# Substitutions in an antibody Fv against a Catenibacterium DUF5055 protein

Target, a DUF5055 domain-containing protein from Catenibacterium: MEKTNSTTIKFAYEGKNYELGYTREIVGKMVGEGFEIEKAAKNPLDAIYELFINSFEMNHQDTDIDTREKILKNLGNKEHLFAVLVEMFSEPIEFLGEPEKNAIEWTV

Starting Fv: VH: EVQLVQSGAEVKKPGESLKISCKGSGYNFTHYFMGWVRQMPGKGLEWMGIILPQISHARYSPSFQGQVTISADKSISTAYLQWSSLKASDTAMYYCARAPLLNVSLDFWGQGTLVTVSS VL: DIVMTQSPDSLAVSLGERATINCKSSQSLYSSLFEKSGLAWYQQKPGQPPKLLIYWGSTRASGVPDRFSGSGSGTDFTLTISSLQAEDVAVYYCQQSYNTSITFGQGTKVEIK

The site was mostly helical. In the starting model, heavy CDR-H3 lay against target P44, I48, K78, E79, F82 and A83, while CDR-H1 and CDR-H2 reached I37, E38, A41, K42, V86 and E87. The light chain touched target A41, L45 and K78.

All structures and outcomes here are computed predictions, unverified by experiment. Numbering is sequential along each chain, and residues not marked heavy or light belong to the target. The parent is the best design at each step.

## Heavy F33->L and L102->M

Following heavy F33->L and L102->M, the complex showed greatly impaired predicted binding. In the parent, heavy F33 rested on A41, and heavy L102 nestled among P44, I48, K78, E79 and F82. The variant could not be placed reliably on the target, so its contacts offered no explanation.

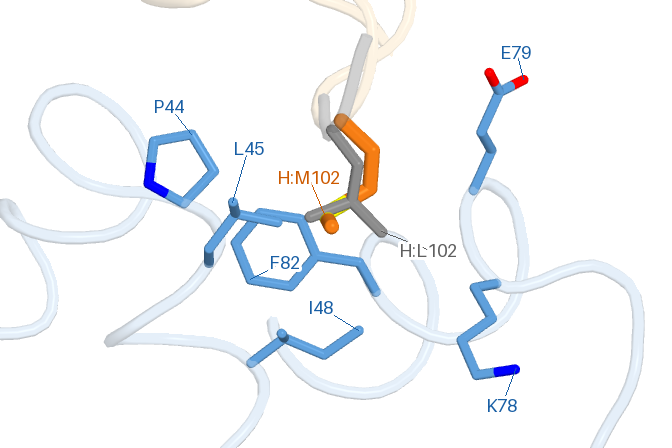
Heavy L102->M near target P44, I48, E79 and F82, with the old side chain gray, the new one orange and target residues blue. In every panel, a dashed line is a polar contact in that particular model; some don't hold up in repeat predictions, and the text doesn't count them.

## Heavy H57->K and L101->Y

Heavy H57->K with L101->Y was predicted to destabilize the complex. Heavy K57 still touched E38, and heavy Y101 kept the leucine's contacts with F82 and A83 and its backbone hydrogen bond to E79. Heavy D73 came close to the like-charged target E100, a possible source of repulsion.

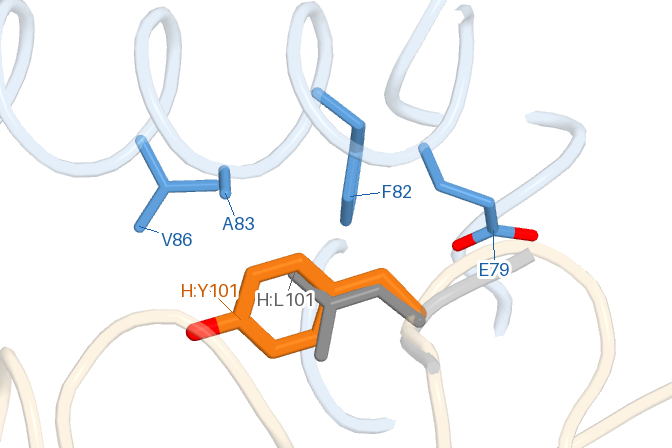
Heavy L101->Y near target E79, F82, A83 and V86.

## Heavy F33->V and L101->F

After heavy F33->V and L101->F, predicted affinity was much lower. The short valine lost the ring's contact with A41. Heavy F101 stayed on F82 and A83, but its backbone no longer bonded to E79. Either loss could have mattered.

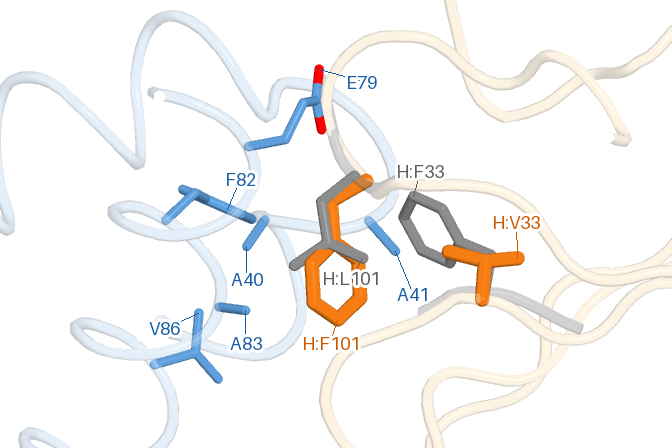
Heavy L101->F and F33->V near target A41, E79, F82 and A83.

## Heavy F33->W, I55->V and L101->V

Upon heavy F33->W, I55->V and L101->V, the modelled complex formed less readily. Tryptophan preserved the A41 contact, but heavy V55 left I37, and heavy V101 traded A83 for contact with E79. New hydrogen bonds from heavy Q54 and H57 apparently did not offset the reduced nonpolar packing.

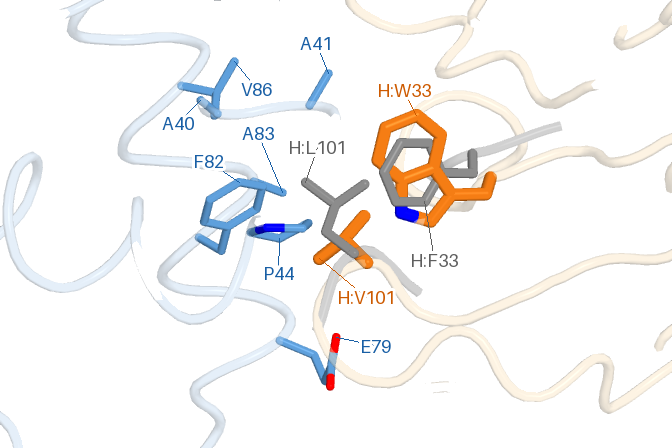
Heavy L101->V and F33->W near target A41, E79, F82 and A83.

## Heavy H57->R and light F34->I

Following heavy H57->R and light F34->I, the computed complex was far less stable. Arginine added a salt bridge to the existing E38 contact, and isoleucine touched K78 as phenylalanine had. These contacts did not explain the decline, though exposed salt bridges often contribute little because water competes for both charges.

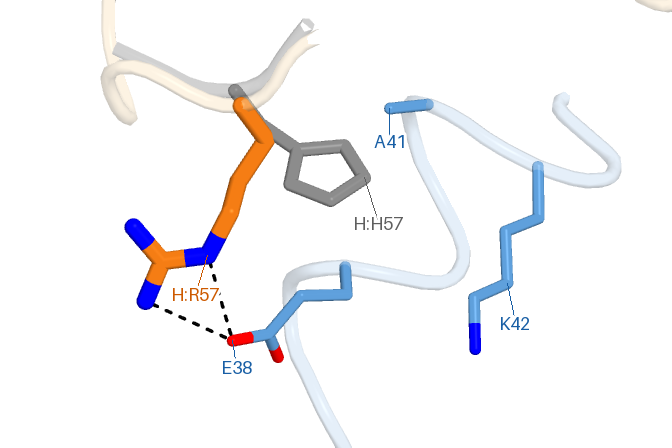
Heavy H57->R near target E38, A41 and K42.

## Heavy L102->F and N103->M

With heavy L102->F and N103->M, predicted binding was severely impaired. Heavy F102 exchanged P44 for L45, and heavy M103 only grazed E79. All three backbone hydrogen bonds from heavy positions 101–103 to E79 disappeared, suggesting that the loop could no longer sit properly around the glutamate.

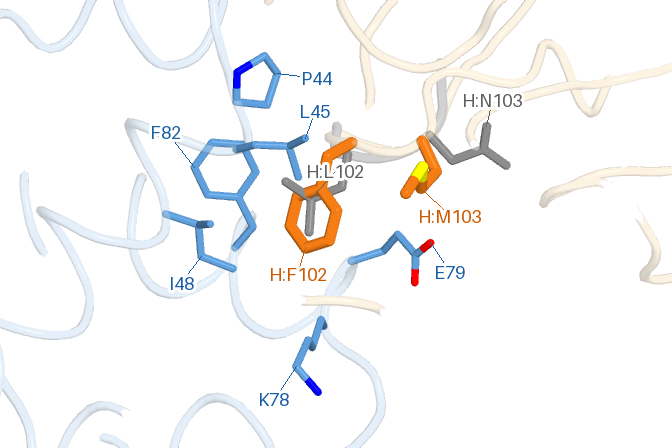
Heavy L102->F and N103->M near target P44, L45, E79 and F82.

## Heavy F33->L and L101->F

The predicted outcome of heavy F33->L and L101->F was a strongly destabilized complex. This time heavy F101 kept the backbone bond to E79 and added V86 to its contacts, while heavy L33 lost A41. That cast suspicion on the missing ring without isolating its effect.

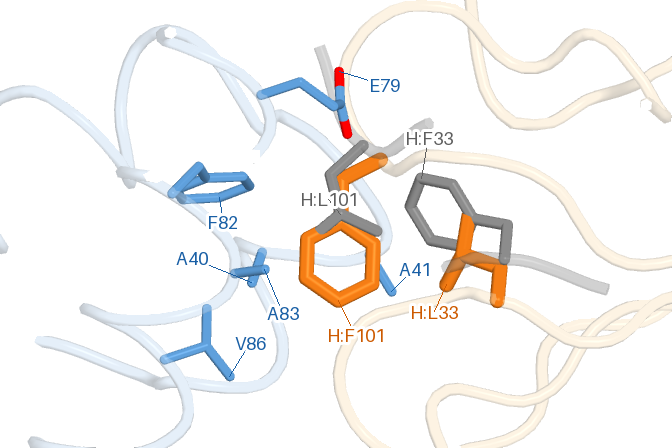
Heavy L101->F and F33->L near target A41, E79, F82 and V86.

## Heavy L102->Y and light F34->W

After heavy L102->Y and light F34->W, expected affinity was lower. Tyrosine retained only E79 and F82 of the leucine's partners, and the loop again lost its backbone bonds to E79. Light W34 extended from K78 to L45 and F82, perhaps compensating in part.

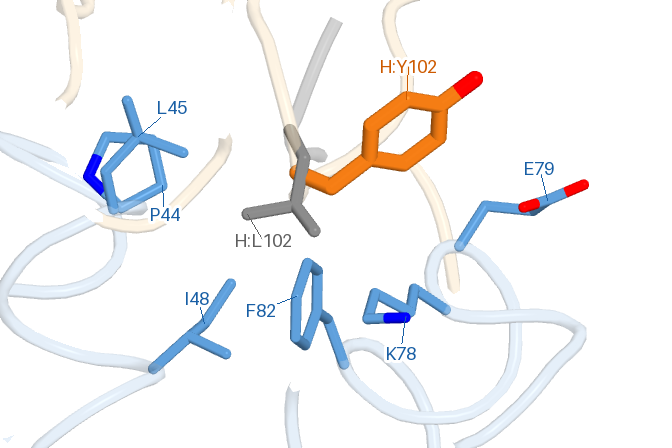
Heavy L102->Y near target P44, I48, K78, E79 and F82.

## Heavy L52->F and N103->T

Upon heavy L52->F and N103->T, the complex was predicted to form more readily. The larger ring settled against A40 and V86, which leucine had only brushed. Threonine kept the backbone bond to E79 and added another through its hydroxyl. Either the fuller packing or the extra bond could have helped, and this variant became the parent.

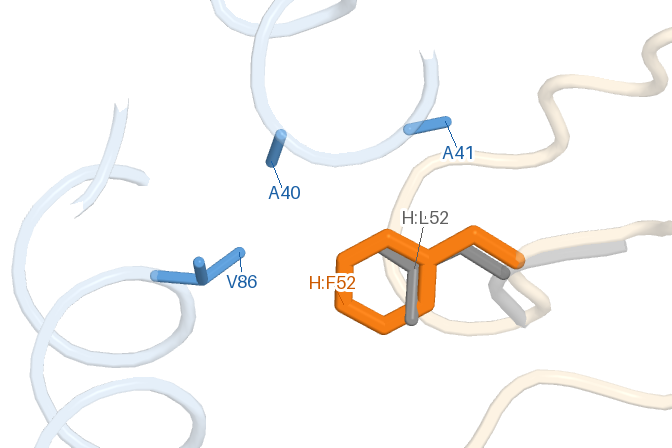
Heavy L52->F near target A40, A41 and V86.

## Heavy F33->Y and L101->M

Following heavy F33->Y and L101->M, the modelled complex was much less stable. Tyrosine stayed on A41 and gained a hydrogen bond to the A40 backbone, while methionine reproduced the leucine's contacts. The contacts left this result unexplained, although burying a hydroxyl and immobilizing a flexible side chain can both be costly.

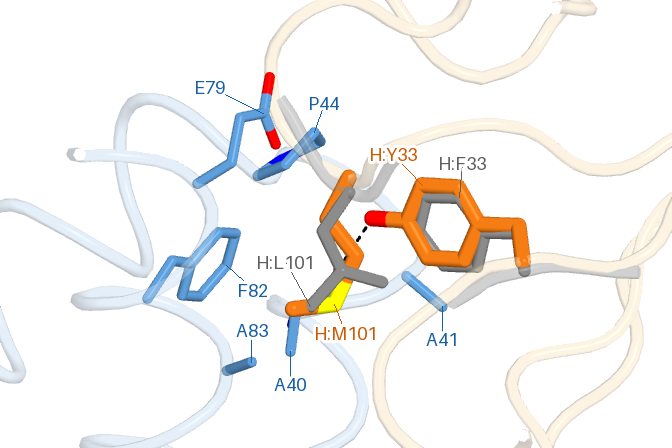
Heavy L101->M and F33->Y near target A40, A41, F82 and A83.

## Heavy Q54->L and L106->F, light S97->A

Following heavy Q54->L, heavy L106->F and light S97->A, the complex showed improved predicted binding. Heavy L54 lay against V86 and E87, whereas the parent's glutamine reached only V86, and heavy H31 also packed against E87. Leucine plausibly suited the nonpolar valine better. The other two positions had no stable target contact before or after, but may have shaped the loops. All three substitutions were carried forward.

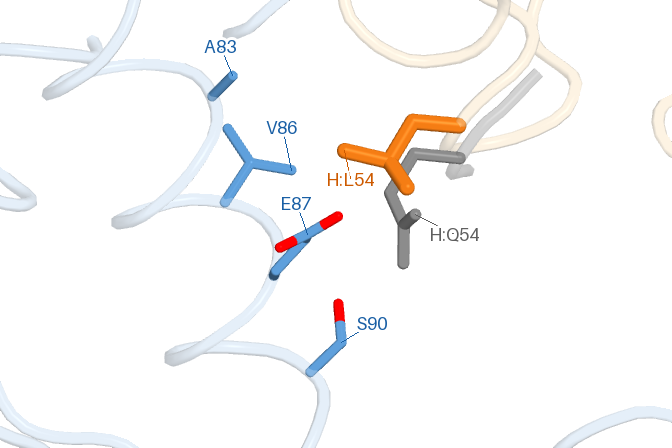
Heavy Q54->L near target A83, V86, E87 and S90.

## Heavy I50->M and L101->I

Heavy I50->M with L101->I greatly destabilized the predicted complex. Methionine lost the isoleucine's faint contact with A41. Heavy I101 kept F82 and the E79 bond but exchanged A83 for P44. Heavy F33 lost P44 and heavy F52 lost V86, suggesting that the altered shapes disturbed neighboring packing.

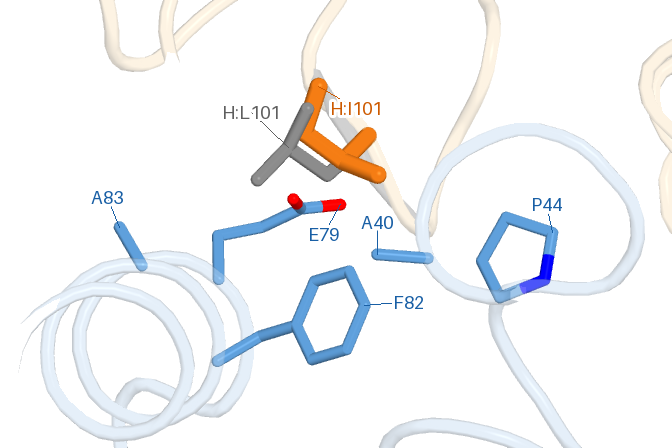
Heavy L101->I near target P44, E79, F82 and A83.

## Heavy Y32->H and V104->M

After heavy Y32->H and V104->M, predicted affinity was higher. Heavy position 32 made no lasting target contact in either form, but the longer methionine reached P44 and L45, which valine had not. Heavy L102 and light W56 also gained L45, and light T100 formed a backbone hydrogen bond with K42. Better coverage of this nonpolar patch probably outweighed losing heavy T103's side-chain bond to E79 and heavy H31's packing on E87. This variant became the parent.

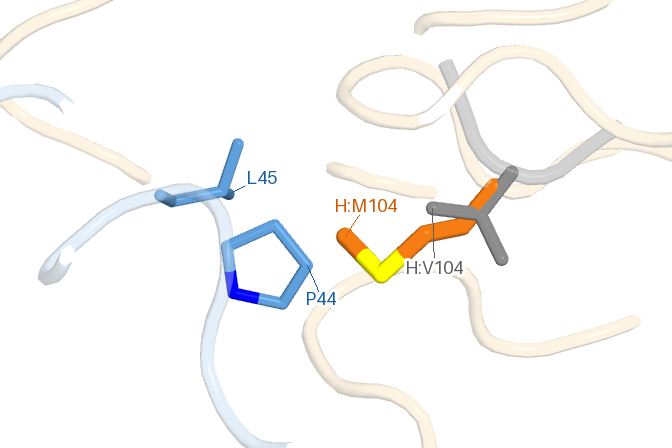
Heavy V104->M near target P44 and L45.

## Heavy F33->L and light S31->D

Upon heavy F33->L and light S31->D, the modelled complex formed far less readily. Leucine lost the ring's contacts with A41 and P44, while heavy F52 lost A41 and heavy L102 lost L45. Light D31 skimmed L45 as serine had, but a charge beside that nonpolar residue may have added a penalty.

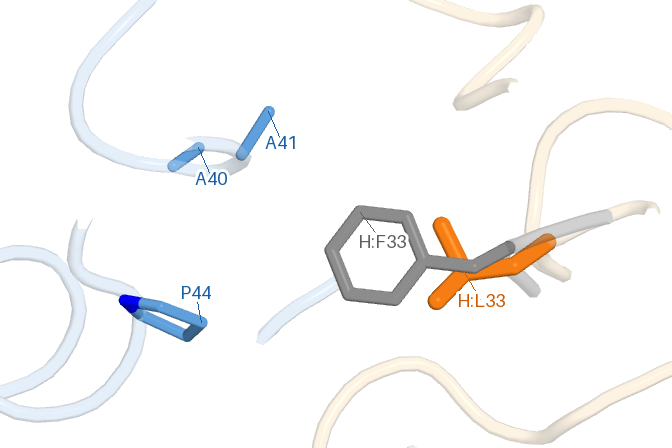
Heavy F33->L near target A40, A41 and P44.

## Heavy L102->I, light L33->T and Y98->N

Following heavy L102->I, light L33->T and light Y98->N, the predicted complex was far less stable. Isoleucine, which branches closer to the backbone, kept the E79 bond but lost P44, L45 and I48. Light T33 lost Y49 and L72, and light N98 gave up a marginal L45 contact. Together, the substitutions probably uncovered too much nonpolar surface.

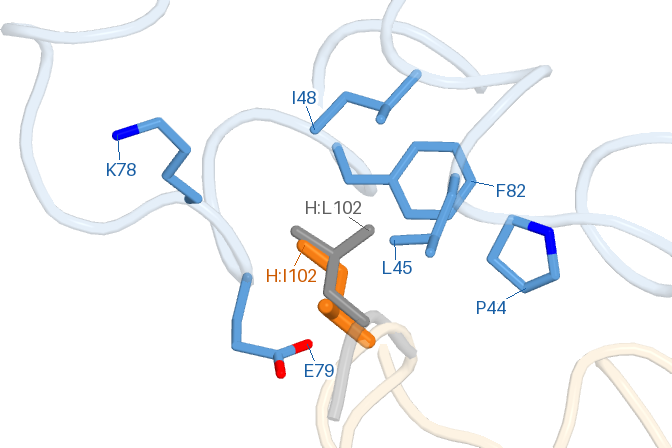
Heavy L102->I near target P44, L45, I48, E79 and F82.

## The final design

The best design combined heavy Y32->H, L52->F, Q54->L, N103->T, V104->M and L106->F with light S97->A. Its predicted binding was far better than at the start, and its interface was modelled with confidence.

Final Fv: VH: EVQLVQSGAEVKKPGESLKISCKGSGYNFTHHFMGWVRQMPGKGLEWMGIIFPLISHARYSPSFQGQVTISADKSISTAYLQWSSLKASDTAMYYCARAPLLTMSFDFWGQGTLVTVSS VL: DIVMTQSPDSLAVSLGERATINCKSSQSLYSSLFEKSGLAWYQQKPGQPPKLLIYWGSTRASGVPDRFSGSGSGTDFTLTISSLQAEDVAVYYCQQAYNTSITFGQGTKVEIK

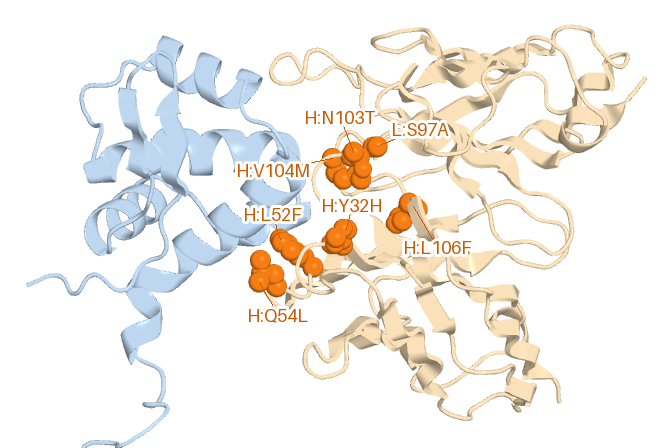
The final complex, with the target pale blue, the binder pale orange and side chains that differ from the start as orange spheres.

## What the predictions favor

The predictions favored a CDR-H3 whose backbone at heavy 101–103 bonded to target E79, with leucines at heavy 101 and 102 covering F82, A83, P44, L45 and I48. They also favored phenylalanine at heavy 33, over A41 and P44. Every variant that replaced one of these three side chains fared worse, although none did so in isolation.

Gains accompanied fuller nonpolar contact around that core: heavy F52 on A40, A41 and V86, heavy L54 on V86, and heavy M104 on P44 and L45, alongside a small threonine at heavy 103. These too were tested only in combination. Light L33, F34 and W56 extended the hydrophobic coverage to Y49, L72, I48 and L45. Polar contacts came from heavy H31 to E87, light E35 to K73, and light T100 to the A41 and K42 backbone.

The predictions argued against shrinking heavy F33, placing rings or β-branched residues at heavy 101 or 102, and shortening heavy I55 or light L33. A new salt bridge to E38 or hydrogen bond to A40 was not enough to make a variant better.